The target was a DUF6415 family natural product biosynthesis protein from Streptomyces. Its site was a largely helical surface, rich in alanine and interspersed with larger nonpolar and charged side chains.

Target sequence: MARADGTNSTLPVDVTLISETVSTALESREGTPDRATCETWYRWLAGHLALLAPIAVEQAPRWRDPQRTLLVEATAASVTRALADGLPADRHAAYVYVQELARECRGLLGLVLDQPRDGQ

The binder was a 119-residue nanobody with this starting sequence: EVQLVESGGGLVQPGGSLTLSCAASGSISDFIVLAWYRQAPGKKRELVAGILGNIFTVYMDSVKGRFTISRDNAKNSVYLQMNSLRAEDTAVYYCAAIEIVGGRITRYWGQGTLVTVSS

Residues are numbered sequentially along each chain, not by an antibody scheme. All structures and binding effects were computed, and experiments might show otherwise. Each variant was compared with the reference, meaning the best design up to that point.

The first variant combined two swaps in the binder's CDR3, I105Y and R107W. I105 lay against target Y42, while R107 hydrogen-bonded to Y42 and to the target backbone at L83 and A84. Predicted binding was far weaker, and the starting design remained the reference. No reliable pose emerged. Tryptophan cannot reproduce arginine's spread of hydrogen-bond donors, a plausible cause, although the bulkier tyrosine may also have contributed.

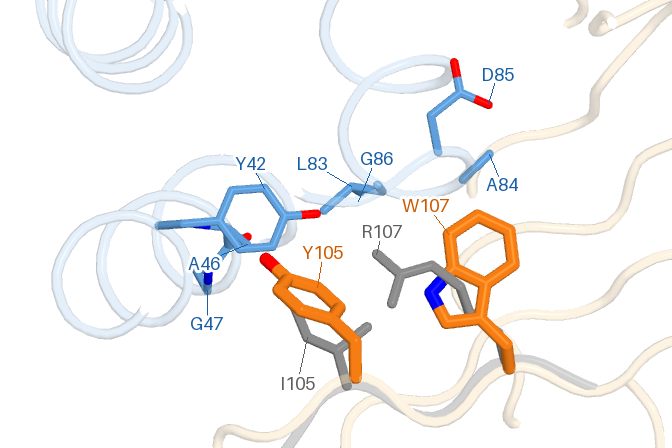
R107W and I105Y are laid onto the earlier pose near target Y42, L83 and A84, with old side chains in gray, new ones in orange and target residues in blue. Throughout, dashed lines are the polar contacts of just the one model drawn; some don't hold up in repeat predictions, and the text doesn't count them.

The swap I98V shortened a CDR3 isoleucine that rested on target A84. Predicted affinity rose sharply, and this variant became the reference. Valine only grazed target L83 and A84, but framework residue Y37 gained a hydrogen bond to the backbone of target D85. Trimming the side chain may have relieved crowding and let the framework settle against the end of the helix.

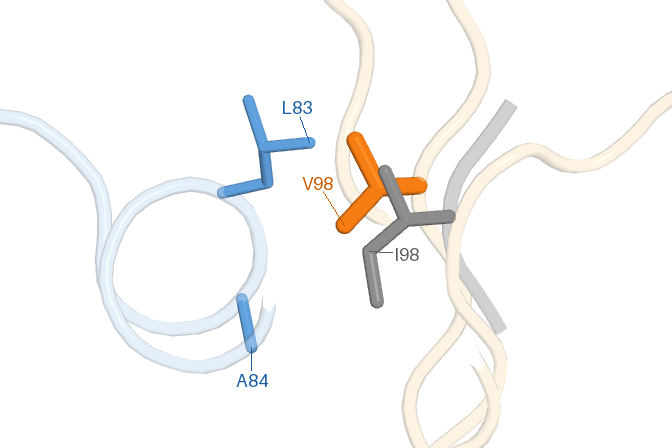
I98V is shown with target L83 and A84.

In CDR2, F56Q replaced a phenylalanine nestled among target V57, E73, A76 and A77. The swap was predicted to be severely damaging and was dropped. Glutamine reached only V57 and A76. Binder L52 picked up target A76, but binder I55 and I105 lost target P54 and R43, respectively. A flexible amide was probably a poor substitute for a broad ring on this mostly nonpolar patch.

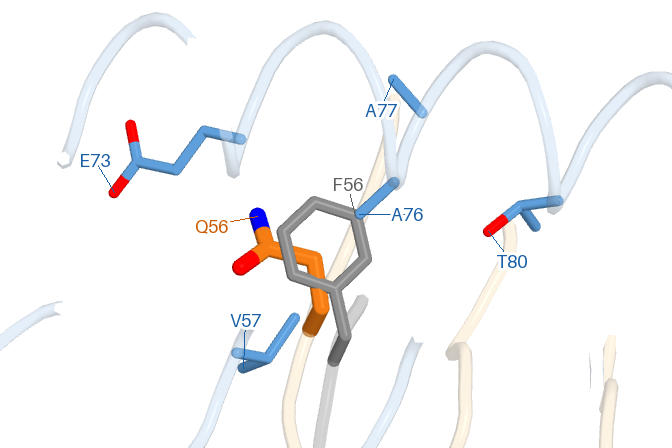
F56Q is shown with target V57, E73, A76 and A77.

V98F put an aromatic ring at the CDR3 position where valine lightly touched target L83 and A84. Predicted affinity fell steeply, so valine stayed. The binder could not be placed with confidence. Since valine outranked both isoleucine and phenylalanine, space at this position appeared to be limited.

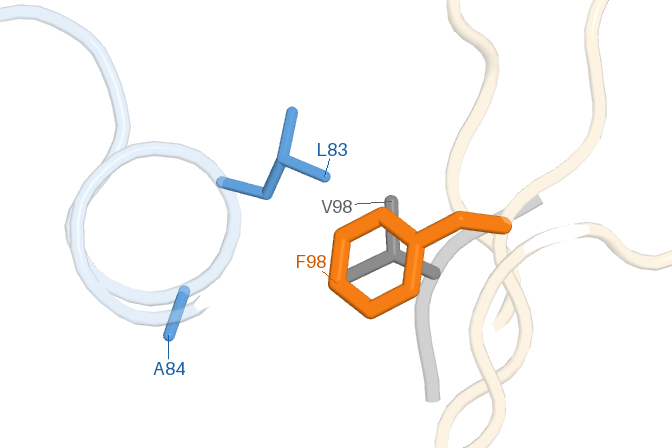
V98F is shown beside target L83 and A84.

The next variant paired V33Q in CDR1 with I55F in CDR2. V33 had contacted target T80, L83 and A84, and I55 had contacted target P54 and V57. The pair was expected to hurt binding badly and was not kept. No dependable pose was obtained. Either burying a polar amide or crowding the surface with a ring could have been responsible.

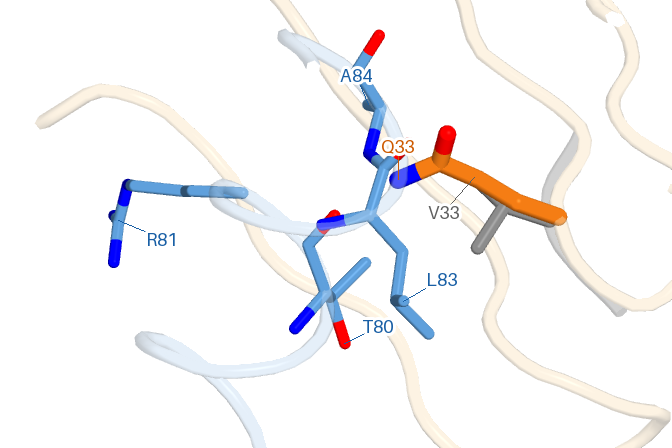
V33Q is laid onto the earlier pose near target T80, R81, L83 and A84.

I32A cut back a CDR1 isoleucine that leaned on target A50. Predicted binding was stronger, and the swap joined I98V in the reference. Alanine scarcely reached A50, while binder I100 gained contact with target L83. As at position 98, a smaller side chain may have allowed a better fit elsewhere.

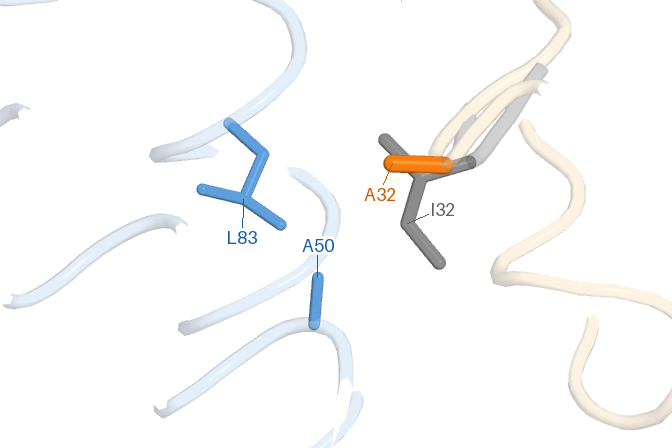
I32A is shown with target A50 and L83.

V58G removed a CDR2 side chain that sat against target A77 and T80. Predicted binding was much weaker, and valine was retained. The variant had no well-defined pose. Glycine probably left this stretch of helix without nonpolar cover, and it may also have loosened the binder's backbone.

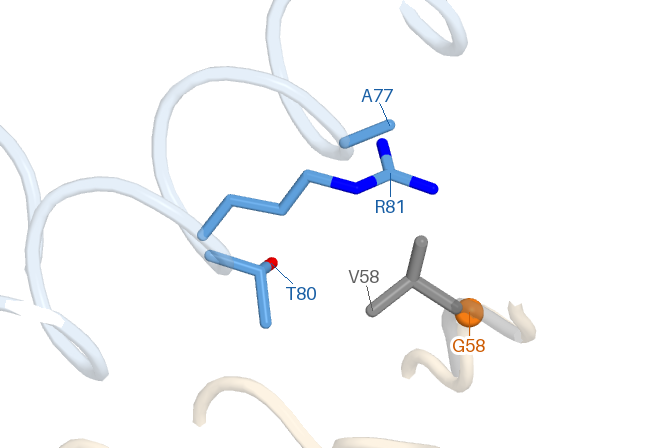
V58G is laid onto the earlier pose near target A77, T80 and R81.

V33T and R107Y were tried together. In the reference, V33 touched target L83 and A84, and R107 hydrogen-bonded to their backbone and to target Y42. The combination was predicted to be highly damaging and was discarded. It gave no trustworthy pose. Threonine brought a hydroxyl to a nonpolar contact, and tyrosine lacked the guanidinium group suited to bridging backbone carbonyls, so either could have been at fault.

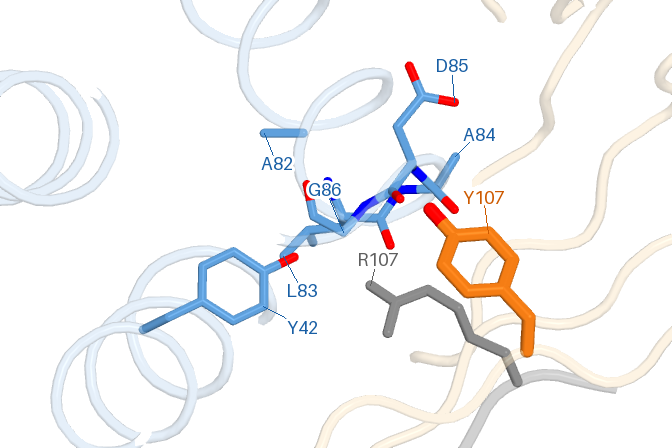
R107Y is laid onto the earlier pose near target Y42, L83 and A84.

G53L added a side chain at a CDR2 glycine that had no consistent contact with the target. Predicted affinity fell markedly, and glycine stayed. The leucine met target A50 and P54, but its binder neighbor L52 left target A53 and P54 for V79, and binder R107 gained target G86. The added bulk seemed to displace L52, showing how new contacts can come at the cost of an existing fit.

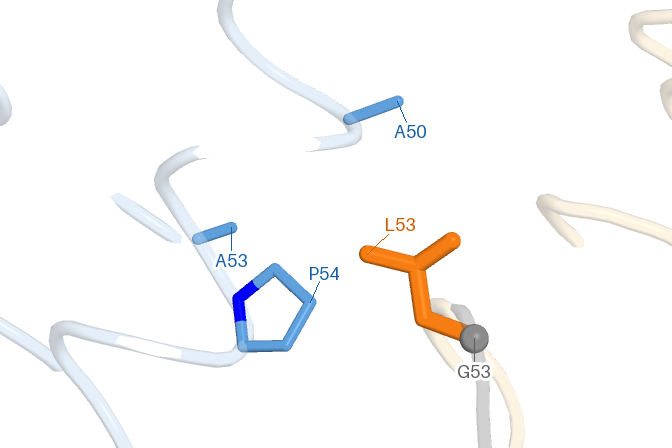
G53L is shown with target A50, A53 and P54.

Another variant combined V33I in CDR1 with R104G in CDR3. V33 lay on target L83 and A84, whereas R104 only brushed target R43. Predicted binding was weaker, and neither swap was kept. Isoleucine extended the contact to target T80, and glycine made no lasting contact. Elsewhere, binder I55 lost target E58 and binder I100 lost target L83. The larger residue may have nudged the binder, though a more flexible CDR3 was also a possible cause.

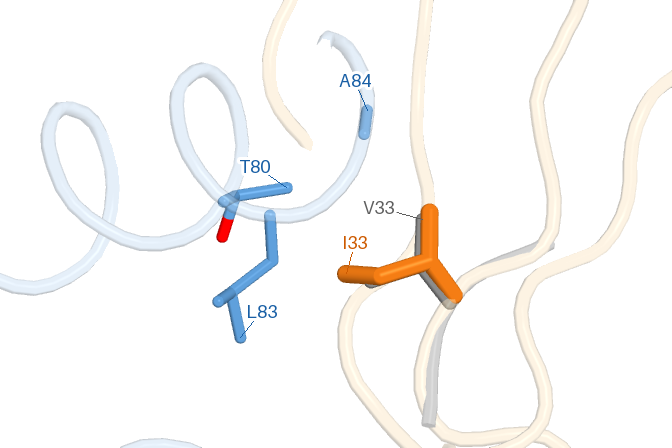
V33I is shown with target T80, L83 and A84.

F56N was paired with G103R in CDR3. F56 occupied the patch formed by target V57, E73, A76 and A77, and the backbone of G103 hydrogen-bonded to target R43. These swaps were expected to hurt greatly, leaving the reference unchanged. The binder's placement was uncertain. Loss of the ring was a likely cause given the F56Q result, but the arginine's effect was not isolated.

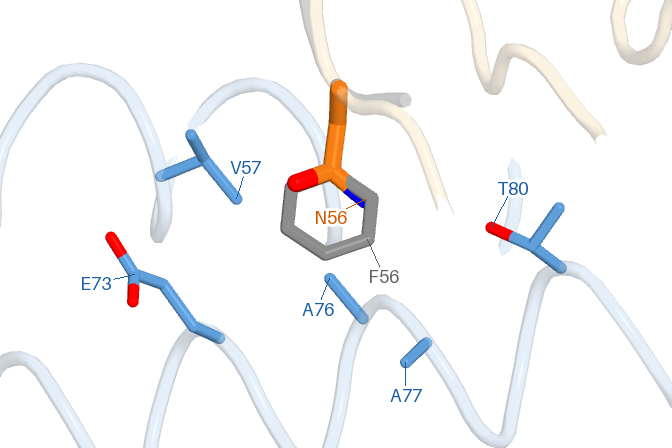
F56N is shown with target V57, E73, A76 and A77.

F56M placed a flexible nonpolar chain where the ring met target V57, E73, A76 and A77. Predicted binding was far weaker, and phenylalanine stayed. Methionine held the rest of the patch but missed A77. Binder Y37 lost its hydrogen bond to the backbone of target A84, and binder L52 lost target A53 and P54, although binder V98 and R107 gained packing against target A84 and G86, respectively. Nonpolar character alone appeared insufficient, pointing to a need for the ring's flat, rigid shape.

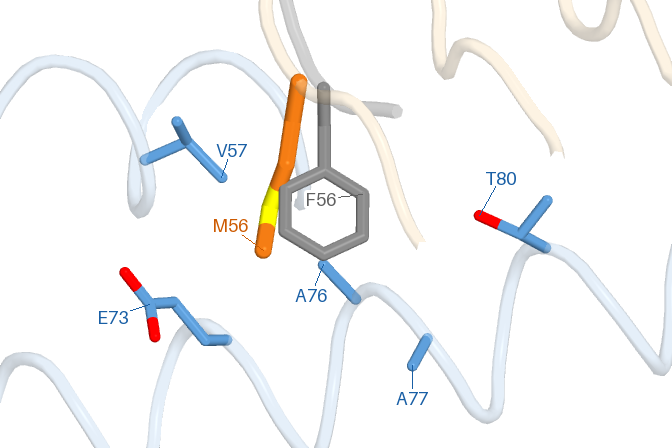
F56M is shown with target V57, E73, A76 and A77.

G103E introduced an acidic side chain at the CDR3 glycine whose backbone bonded to target R43. The swap was predicted to be tolerated, with no clear gain, and was not carried forward. Glutamate lay against target W44 and hydrogen-bonded to it, while binder V58 gained target R81. The new interactions may simply have offset the lost bond to R43.

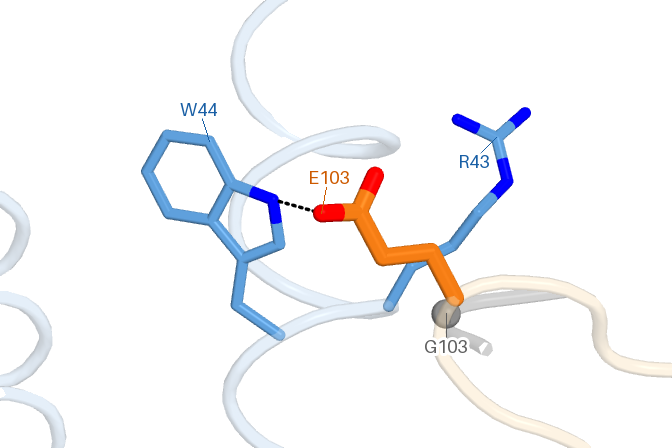
G103E is shown with target R43 and W44.

G103Y replaced the same glycine, the partner of target R43, with an aromatic residue. Predicted affinity was essentially unchanged, and the reference stood. Tyrosine spread over target R43, W44, G47 and H48 without the backbone hydrogen bond. This position appeared to have room for very different side chains, though covering more surface brought no evident benefit.

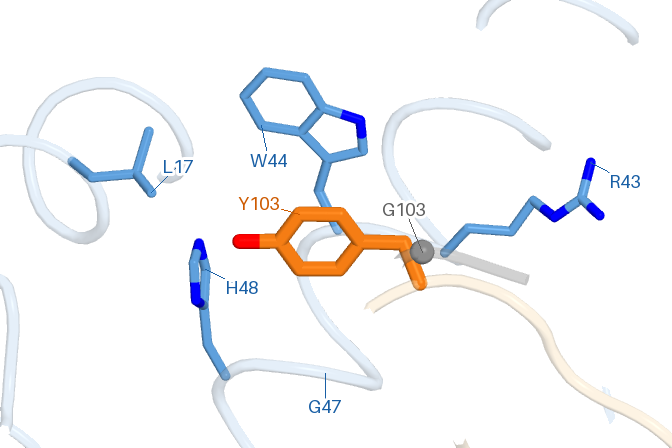
G103Y is shown with target R43, W44, G47 and H48.

F56Y added a hydroxyl to the CDR2 ring seated among target V57, E73, A76 and A77. Predicted affinity fell, though less than with glutamine or methionine, and the swap was set aside. Tyrosine kept E73, A76 and A77 and hydrogen-bonded to the E73 backbone, but it lost V57. Keeping the ring probably preserved much of the fit, while accommodating the hydroxyl may have drawn it off the valine.

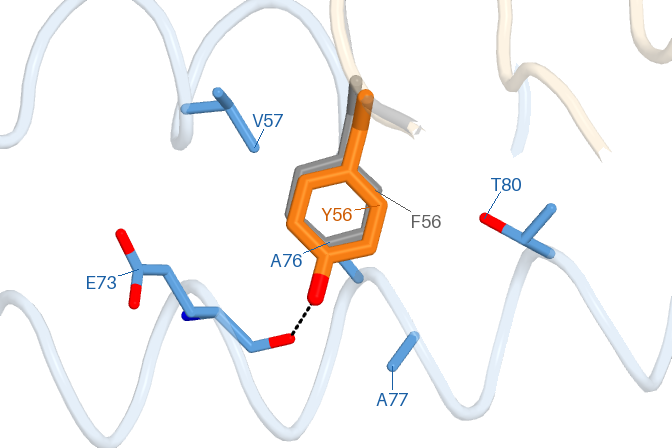
F56Y is shown with target V57, E73, A76 and A77.

D30N in CDR1 was combined with I55V in CDR2. D30 had no persistent target contact, and I55 rested on target P54, V57 and E58. The pair was predicted to be advantageous, and both swaps entered the reference. Asparagine likewise made no persistent contact, and valine kept the partners of isoleucine, so the contacts did not explain the gain. Removal of a negative charge or a slightly easier fit could have helped, but neither swap was tested alone.

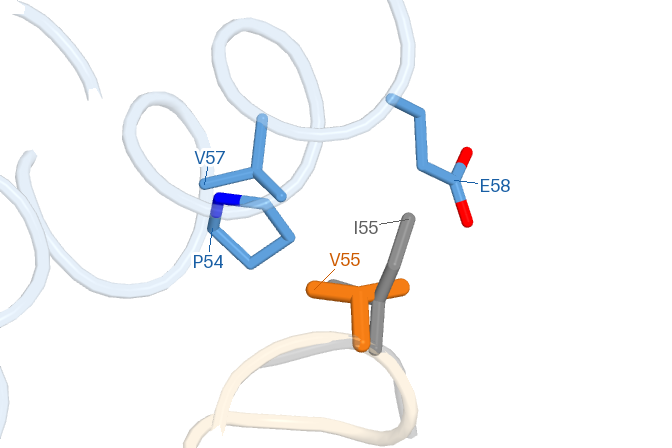
I55V is shown with target P54, V57 and E58.

A32V and V58N changed CDR1 and CDR2 together. A32 had made only glancing contact with target A50, while V58 lay across target A77, T80 and R81. Predicted binding was much weaker, and the pair was rejected. The binder adopted a different pose, with V32 on target T80 and N58 against target G47 and L51, hydrogen-bonded to the G47 backbone. Loss of nonpolar packing at position 58 would agree with the V58G result, although added bulk at position 32 may have contributed.

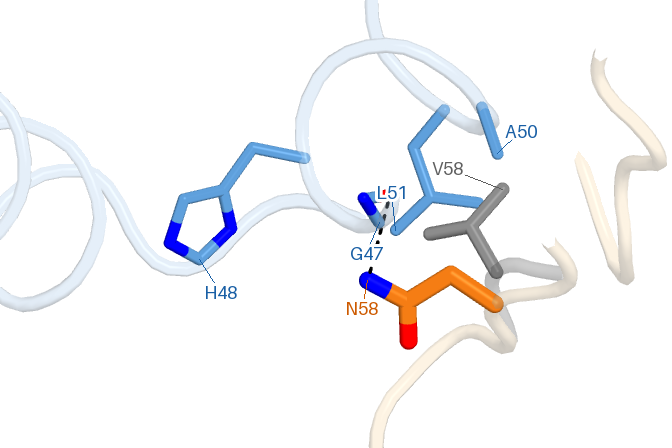
V58N is shown near target G47, H48, A50 and L51, with the old binder laid onto the new pose.

V58L lengthened the CDR2 side chain that covered target A77, T80 and R81. Predicted binding was about the same, and valine was kept. Leucine touched the same residues. Taken with the glycine and asparagine variants, this suggested that the position needed an aliphatic side chain but allowed some latitude in size.

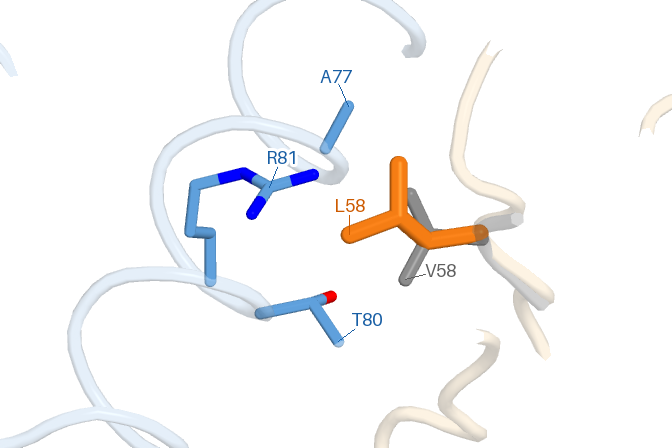
V58L is shown with target A77, T80 and R81.

The best design overall carried D30N, I32A, I55V and I98V. Its predicted binding was far stronger than that of the starting design, and its interface was modelled with confidence.

Final sequence: EVQLVESGGGLVQPGGSLTLSCAASGSISNFAVLAWYRQAPGKKRELVAGILGNVFTVYMDSVKGRFTISRDNAKNSVYLQMNSLRAEDTAVYYCAAVEIVGGRITRYWGQGTLVTVSS

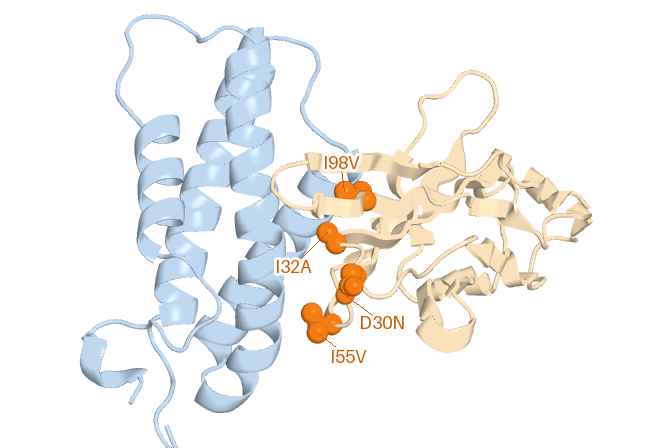
The final complex is shown with the target in pale blue, the binder in pale orange and the side chains that differ from the start as orange spheres.

For this target, the predictions favored compact nonpolar side chains laid against the alanine-rich helices. The clearest preference was for phenylalanine at binder position 56, facing target V57, E73, A76 and A77. Around it, the binder's packing came from V33, L47, L52, V55, I100 and I105, with valine or leucine at position 58. Binder Y37 and R107 supplied hydrogen-bond donors to the target backbone from L83 to D85, and R107 also bonded to target Y42, although this arginine was only ever replaced alongside another swap.

The predictions also favored small residues where the binder seemed short of room: alanine at 32, glycine at 53 and valine at 98. Position 103 accepted glutamate or tyrosine without benefit. Extra bulk at 53 or 98, removal of the side chain at 58 and every tested replacement of F56 were disfavored, as were the paired swaps that put polar residues at 33 or 58 or aromatic ones at 107. An uncrowded fit appeared to matter more to predicted affinity than additional contacts.